The U-box domain of rice pre-mRNA-processing factor 19 poses a mixed chemical problem. Its greasy side chains lie among exposed loop backbone and charged groups, so a binder must cover the hydrocarbon without stranding polar atoms away from water.

Target sequence: MICAISGEVPDEPVVSKKSGLLFERRLVERYIEDHGKCPVTKEELTMDDIVAVKTNKVVKPRQLQAASIP

Starting nanobody: EVQLVESGGGVVQPGGSLRLSCAASGFLSSSDAIYWYRQAAGIERELIASINLRGQTLYVDSVKGRFTISRDNSENTMYLQMNSLRAEDTGLYYCTALRIEDSGRDVEIDDYWGQGTLVTVSS

All structures and changes in binding described here came from computation, not experiment. Numbering is sequential along each chain, without an antibody scheme.

At the start, the nanobody's CDR3 covered target Ile5 and the helical residues Leu27 and Tyr31, while its aspartates paired with target Arg26, Arg30 and Lys42. Binder Tyr35 and Tyr37 met target Val40, and Arg54 in CDR2 reached target Glu8.

## Design 1

E108R+I109L gave a better predicted binder than the starting nanobody and became the reference, the design to build on and compare against. In CDR3, Arg108 only grazed target Arg30, as the glutamate had. Leu109 kept the isoleucine's contacts with target Leu27 and Tyr31 and added Arg30, perhaps because branching farther from the backbone suited this helix. Binder Leu53 also gained a backbone hydrogen bond to target Ile5 and contact with Ser6. Neither replacement could be credited alone.

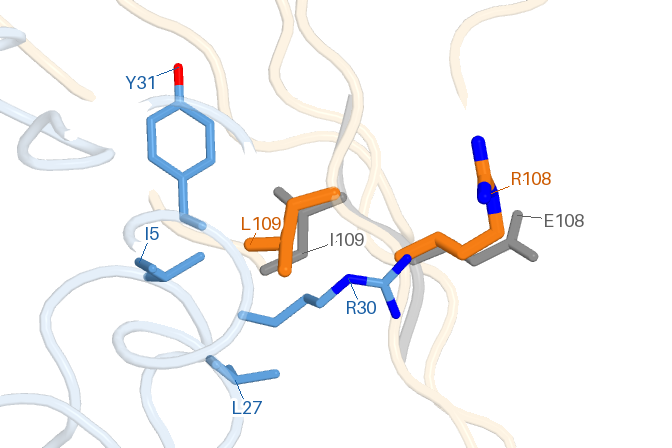
I109L and E108R, with old side chains gray, new ones orange, and target Ile5, Leu27, Arg30 and Tyr31 blue. Only one of the repeated predictions is pictured each time, with dashes for its possible hydrogen bonds; only those that persist from model to model count as bonds in the text.

## Design 2

With L53I+R54K+D106E+L109P, the nanobody was a far poorer predicted binder. It could not be placed reliably, leaving its new contacts unknown. Three replacements were conservative, though they involved binder Leu53 and the salt bridges to target Glu8 and Arg30. Proline was a natural suspect, since it restricts the backbone and lacks the reach that took Leu109 across the target helix.

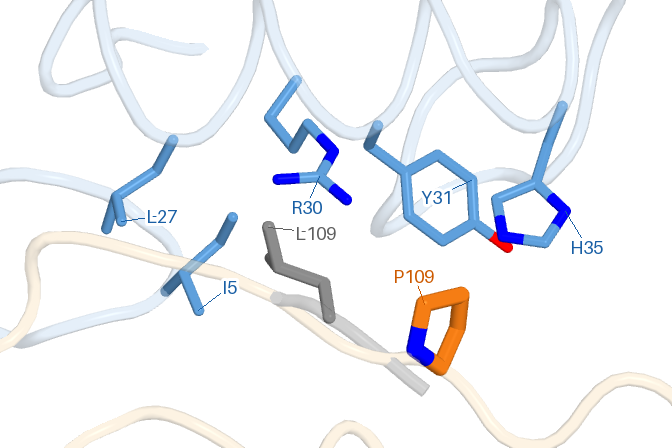
L109P laid onto the reference pose, near target Leu27, Arg30 and Tyr31.

## Design 3

D102W+R105E produced a much poorer predicted binder, with no dependable model of the complex. In CDR3, Asp102 had formed a salt bridge with target Arg26, which binder Arg105 only brushed. Tryptophan exchanged that charge for bulk, and the new glutamate nearby apparently could not compensate.

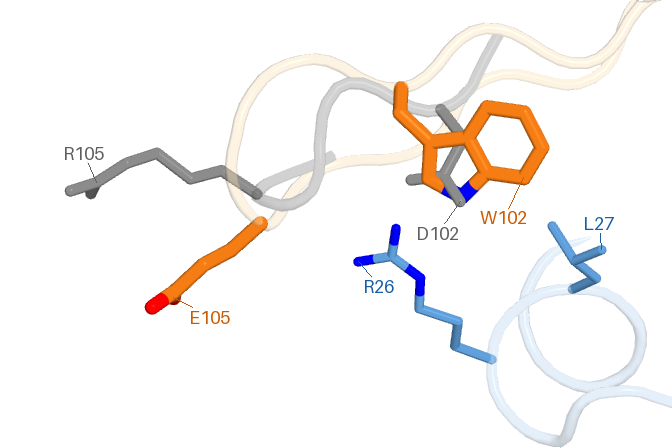
D102W and R105E beside target Arg26 and Leu27.

## Design 4

The pair L53Y+V107K made a far poorer predicted binder whose position on the target was uncertain. Binder Leu53 had rested on target Ser6, and Val107 against target Arg26, Leu27 and Arg30. A lysine between two arginines would plausibly be repelled, although the larger ring in CDR2 may also have fitted badly.

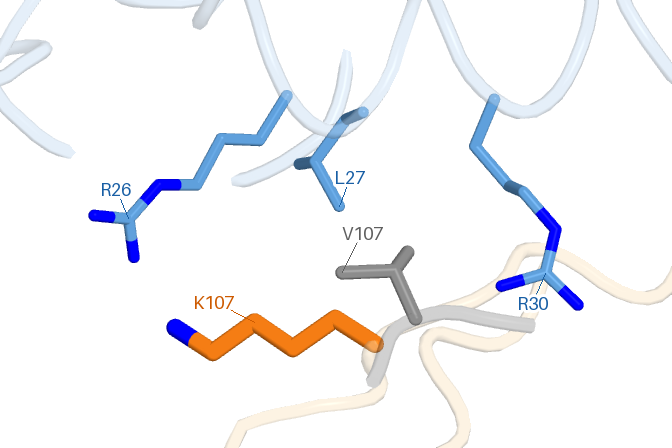
V107K among target Arg26, Leu27 and Arg30.

## Design 5

L109N+D111Y was a much poorer predicted binder and yielded no trustworthy pose. Both CDR3 sites changed character. Asparagine put a polar amide where leucine had covered target Leu27, Arg30 and Tyr31. Tyrosine removed the carboxylate with which Asp111 had hydrogen-bonded to target Tyr31 and paired with Lys42. Either loss might have sufficed.

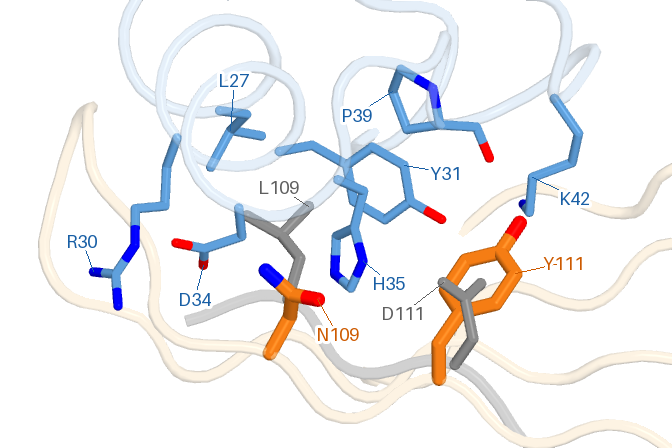
L109N and D111Y overlaid on the reference pose, with target Leu27, Arg30, Tyr31 and Lys42.

## Design 6

Combining Y35T+L53Q+R105K+D111F left a far poorer predicted binder with no convincing placement. Threonine offered less surface than the CDR1 tyrosine that had met target Val40, glutamine made the contact with target Ser6 polar, and phenylalanine could form no salt bridge to target Lys42. The peripheral R105K preserved charge and seemed least suspect.

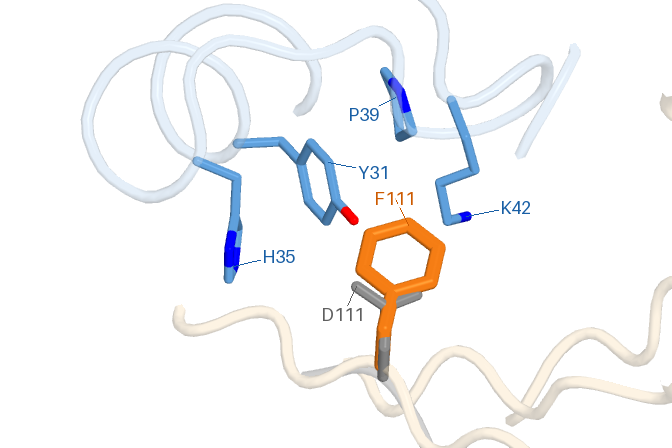
D111F set on the reference pose, near target Tyr31, His35, Pro39 and Lys42.

## Design 7

S30D+N52D+E101D+R108T came out as a much poorer predicted binder, without a reliable complex. Binder Ser30 and Glu101 had made no lasting target contact, and Arg108 very little. Asn52 in CDR2, however, had lain against target Ile5. Burying a charge beside that hydrocarbon could be costly, though this replacement was not isolated.

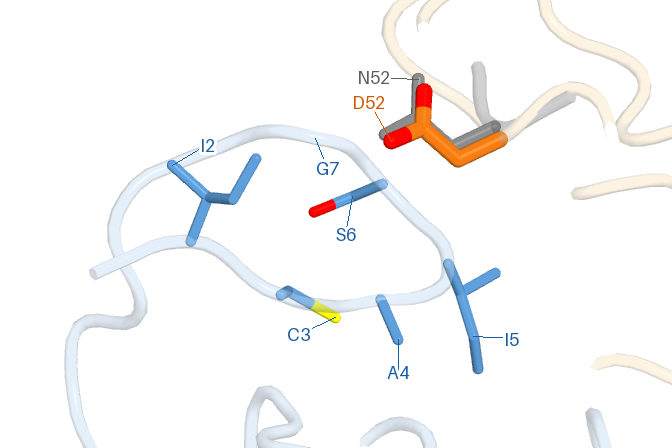
N52D superimposed on the reference pose, alongside target Ile2 through Gly7.

## Design 8

Q56N+S103D was neither a better nor a poorer predicted binder, and was not kept. In CDR2, Gln56 had skimmed target Ile2 and Gly7, whereas the shorter asparagine settled against Ile2. Position 103 in CDR3 remained without steady contact. Binder Asp106 lost its salt bridge to target Arg30, so a gain and a loss may have cancelled.

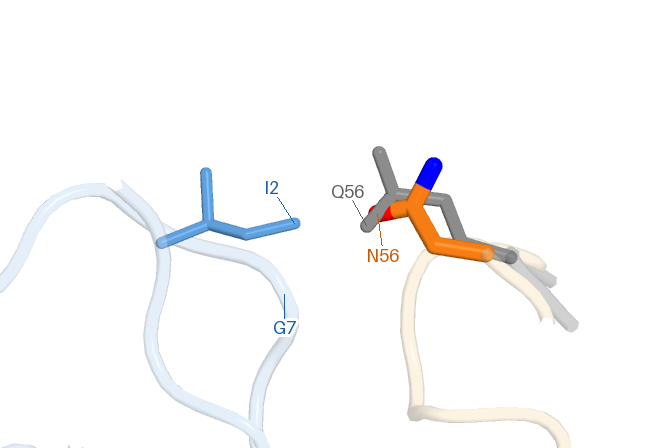
Q56N next to target Ile2 and Gly7.

## Design 9

After N52Y+Q56T+V107K+D111F, the nanobody was a far poorer predicted binder and lacked a credible pose. It again brought lysine to the target's arginines and removed the acidic partner of target Lys42. Those liabilities obscured any effect in CDR2, whether of a ring beside target Ile5 or of threonine near Ile2.

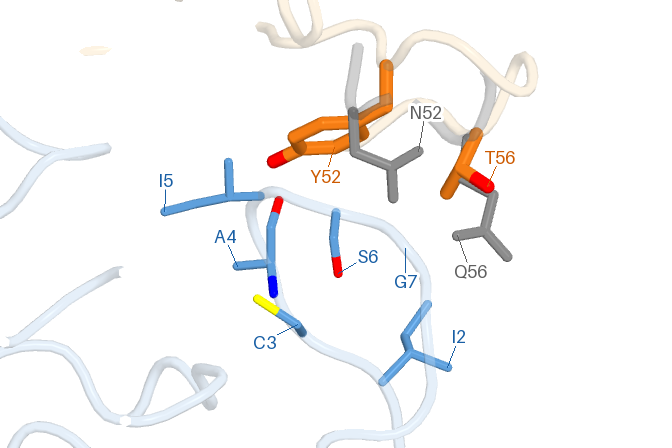
N52Y and Q56T laid onto the reference pose, with target Ile2 through Gly7.

## Design 10

S103D+R105Y made an essentially equivalent predicted binder, so the reference stood. Binder residue 103 still had no steady partner, and Tyr105 grazed target Arg26 just as arginine had. These CDR3 positions probably tolerated new charges and shapes because they faced mostly solvent.

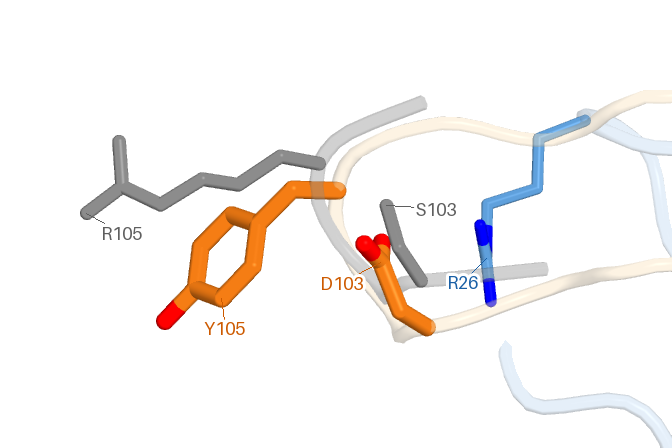
R105Y and S103D, shown with target Arg26.

## Design 11

D106I+L109Y resulted in a much poorer predicted binder that could not be positioned with confidence. Isoleucine could not reproduce the salt bridge from Asp106 to target Arg30, and tyrosine may have been too large for the leucine's place against target Leu27 and Tyr31.

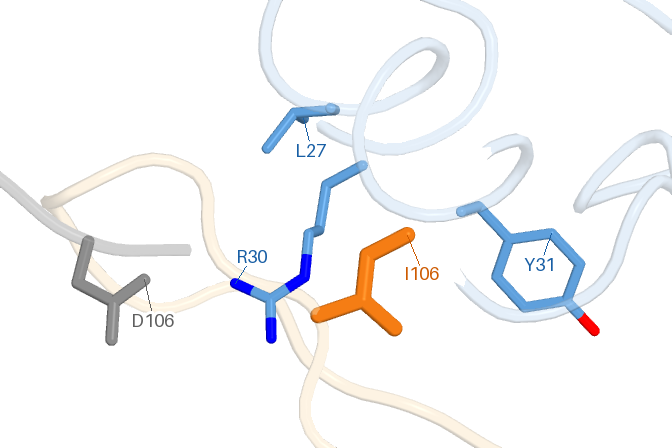
D106I overlaid on the reference pose, near target Leu27, Arg30 and Tyr31.

## Design 12

The set Y35N+I100F+D102N+R105Y gave a poorer predicted binder. Asn35 only skirted target Pro39, Val40 and Lys42, where the tyrosine had packed against Val40. Phe100 met target Leu27 instead of Ile5, neutral Asn102 lost the salt bridge to target Arg26, and Tyr105 made no steady contact. Binder Leu109 also left target Arg30. Framework Tyr37 and Leu47 gained packing around target Val40, apparently too little to compensate.

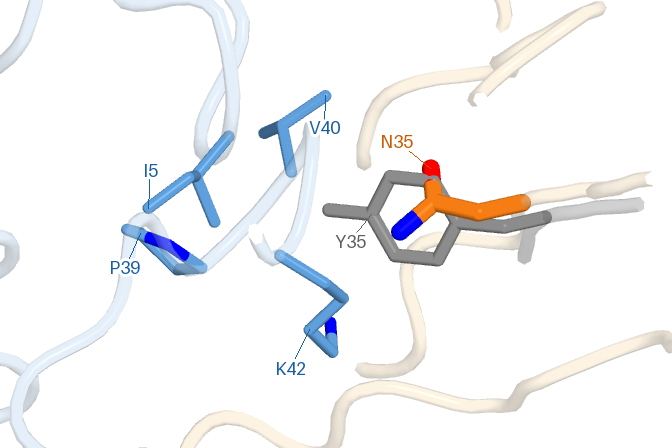
Y35N with target Ile5, Pro39, Val40 and Lys42.

## Design 13

L53N+R54K+Q56N+D106K was a poorer predicted binder than the reference. Lys54 preserved the salt bridge to target Glu8, Asn56 met target Ile2, and binder Ile100 gained target Ser6. But Asn53 lost both the leucine's packing against Ser6 and its backbone hydrogen bond to target Ile5, suggesting that side chains help hold this backbone in register. Lys106 gave up the salt bridge to target Arg30, as expected of a charge reversal.

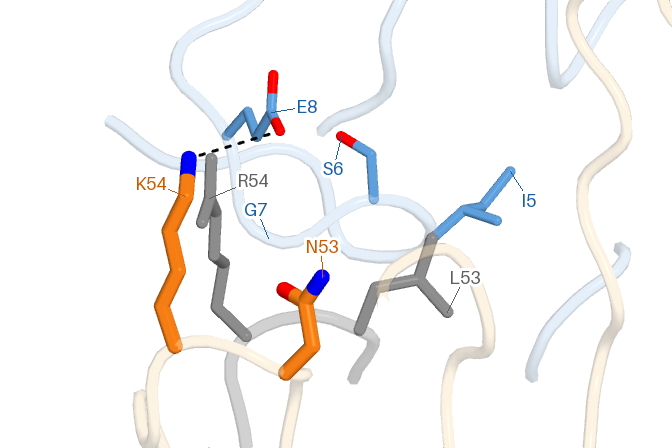
R54K and L53N beside target Ile5, Ser6, Gly7 and Glu8.

## Design 14

With I34V+I100V+S103D+R108E, the nanobody was a better predicted binder and became the new reference. Glu108 turned a glancing contact with target Arg30 into a salt bridge, albeit near the like-charged target Asp34. The starting glutamate had made no such bridge, so context evidently mattered. The smaller Val100 only brushed target Ile5 and Leu27, where isoleucine had packed against Ile5, and binder positions 34 and 103 had no steady contacts.

Elsewhere, binder Leu109 lost target Tyr31, while Leu53 gained packing against target Ile5 and Arg54 a backbone hydrogen bond to target Ser6. Trimming side chains may have let CDR2 sit closer, but no replacement was isolated.

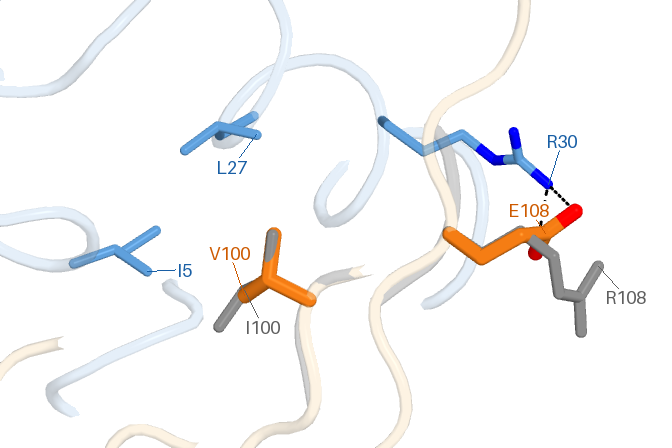
I100V and R108E with target Ile5, Leu27 and Arg30.

## Design 15

N52M+E108R yielded a better predicted binder, which took over as the reference. Asn52 had touched target Ile5, Ser6 and Gly7; the longer, nonpolar methionine spread over Ile2, Ala4, Ile5 and Gly7. Binder Gln56 gained packing against target Ile2 and Gly7 and a hydrogen bond to the Gly7 backbone, though Leu53 lost its packing against Ile5. Arg108 traded the salt bridge for a like charge near target Arg30. That looked unfavorable, making methionine the likelier source of the gain, although it was never tested alone.

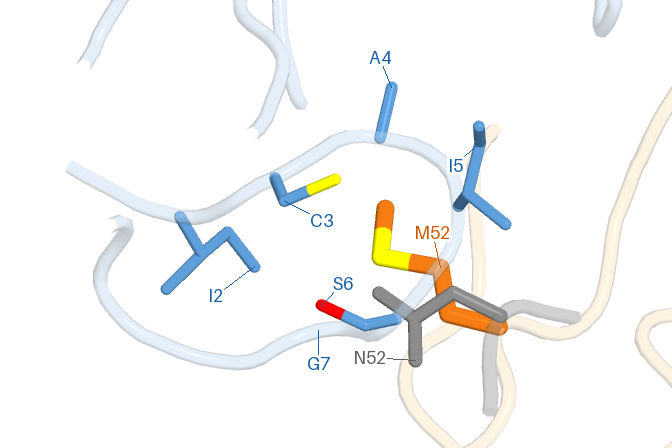
N52M with the old binder laid onto the new pose, beside target Ile2 through Gly7.

## Design 16

R108Y+D111E made a far poorer predicted binder. The local contacts did not explain it: Tyr108 removed the like charge near target Arg30, and Glu111 kept the aspartate's interactions with target Tyr31 and Lys42. Farther away, binder Met52 lost target Ile2 and Ile5, and Leu53 its backbone hydrogen bond, while Tyr35, Leu47 and Leu98 gained contacts. The nanobody may have shifted at the expense of CDR2.

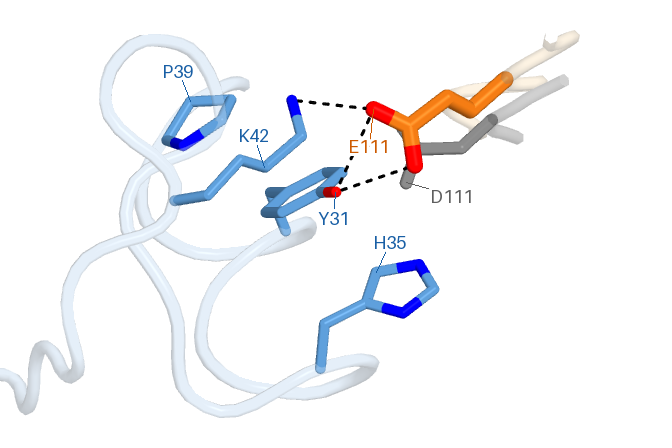
D111E among target Tyr31, His35, Pro39 and Lys42.

## Design 17

The pair S30D+L53M gave a comparable predicted binder and was not carried forward. Met53 retained the leucine's backbone hydrogen bond to target Ile5 and contact with Ser6, and added packing against Ile5, so another flexible hydrophobe seemed acceptable. Binder Val107 lost target Leu27, and position 30 in CDR1 stayed outside the interface.

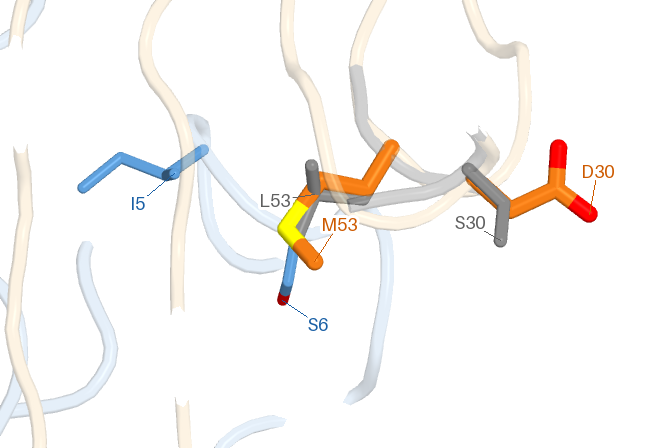
L53M and S30D, shown with target Ile5 and Ser6.

## Design 18

L53V+Q56M+L58D+D111N ended as a much poorer predicted binder with no reliable pose. Valine shortened the side chain beside target Ser6, methionine lacked the amide with which Gln56 had bonded to target Gly7, and aspartate introduced charge where leucine had grazed target Leu21. Asn111 kept the aspartate's shape but not its charge for target Lys42. These effects could not be separated.

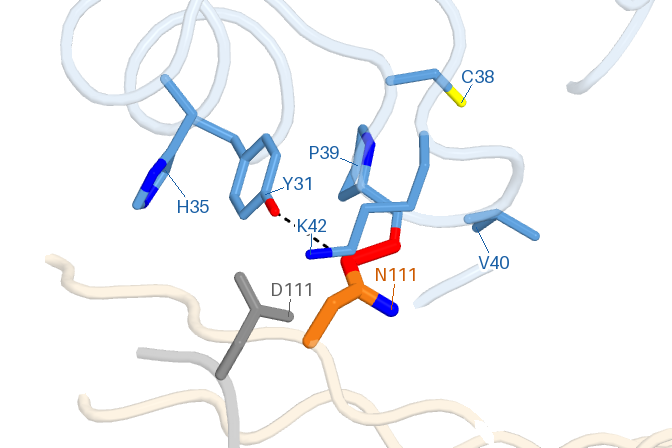
D111N near target Tyr31, Pro39, Val40 and Lys42.

## What the target wants

The best overall was design 15, a far better predicted binder than the start, with a confidently modelled interface. Its net replacements were I34V+N52M+I100V+S103D+E108R+I109L.

Final sequence: EVQLVESGGGVVQPGGSLRLSCAASGFLSSSDAVYWYRQAAGIERELIASIMLRGQTLYVDSVKGRFTISRDNSENTMYLQMNSLRAEDTGLYYCTALRVEDDGRDVRLDDYWGQGTLVTVSS

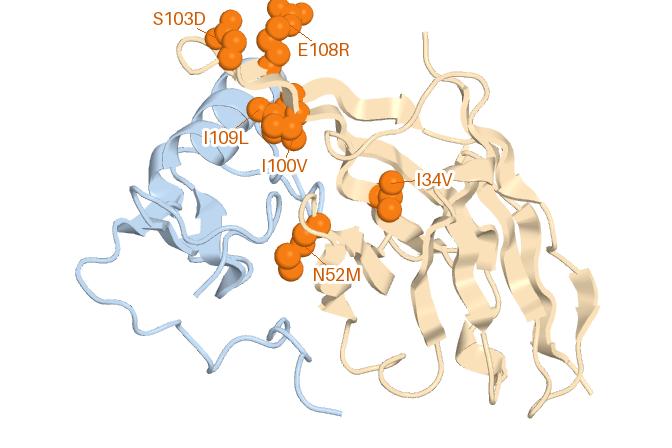
The final complex, with the target pale blue, the binder pale orange and side chains that differ from the start as orange spheres.

The predictions favored a CDR2 fitted closely to the target loop from Ile2 to Glu8: methionine at 52, leucine or methionine at 53, backbone hydrogen bonds from 53 and 54, a positive charge at 54 and an amide at 56. Against the target helix they favored moderate aliphatic side chains, Val107 and Leu109, flanked by Asp102 for target Arg26 and Asp111 for target Tyr31 and Lys42. Binder Tyr35, Tyr37 and Trp113 supplied aromatic cover for target Val40 through Lys42.

Binder positions 30, 103 and 105 appeared tolerant, and improved designs carried either charge at 108. The predictions disfavored designs that replaced Asp102, Asp106 or Asp111, shrank Tyr35, or put aspartate or tyrosine at 52, an amide at 53, lysine at 107, or proline, asparagine or tyrosine at 109. Each of those came with other replacements, so the individual cautions remain inferences.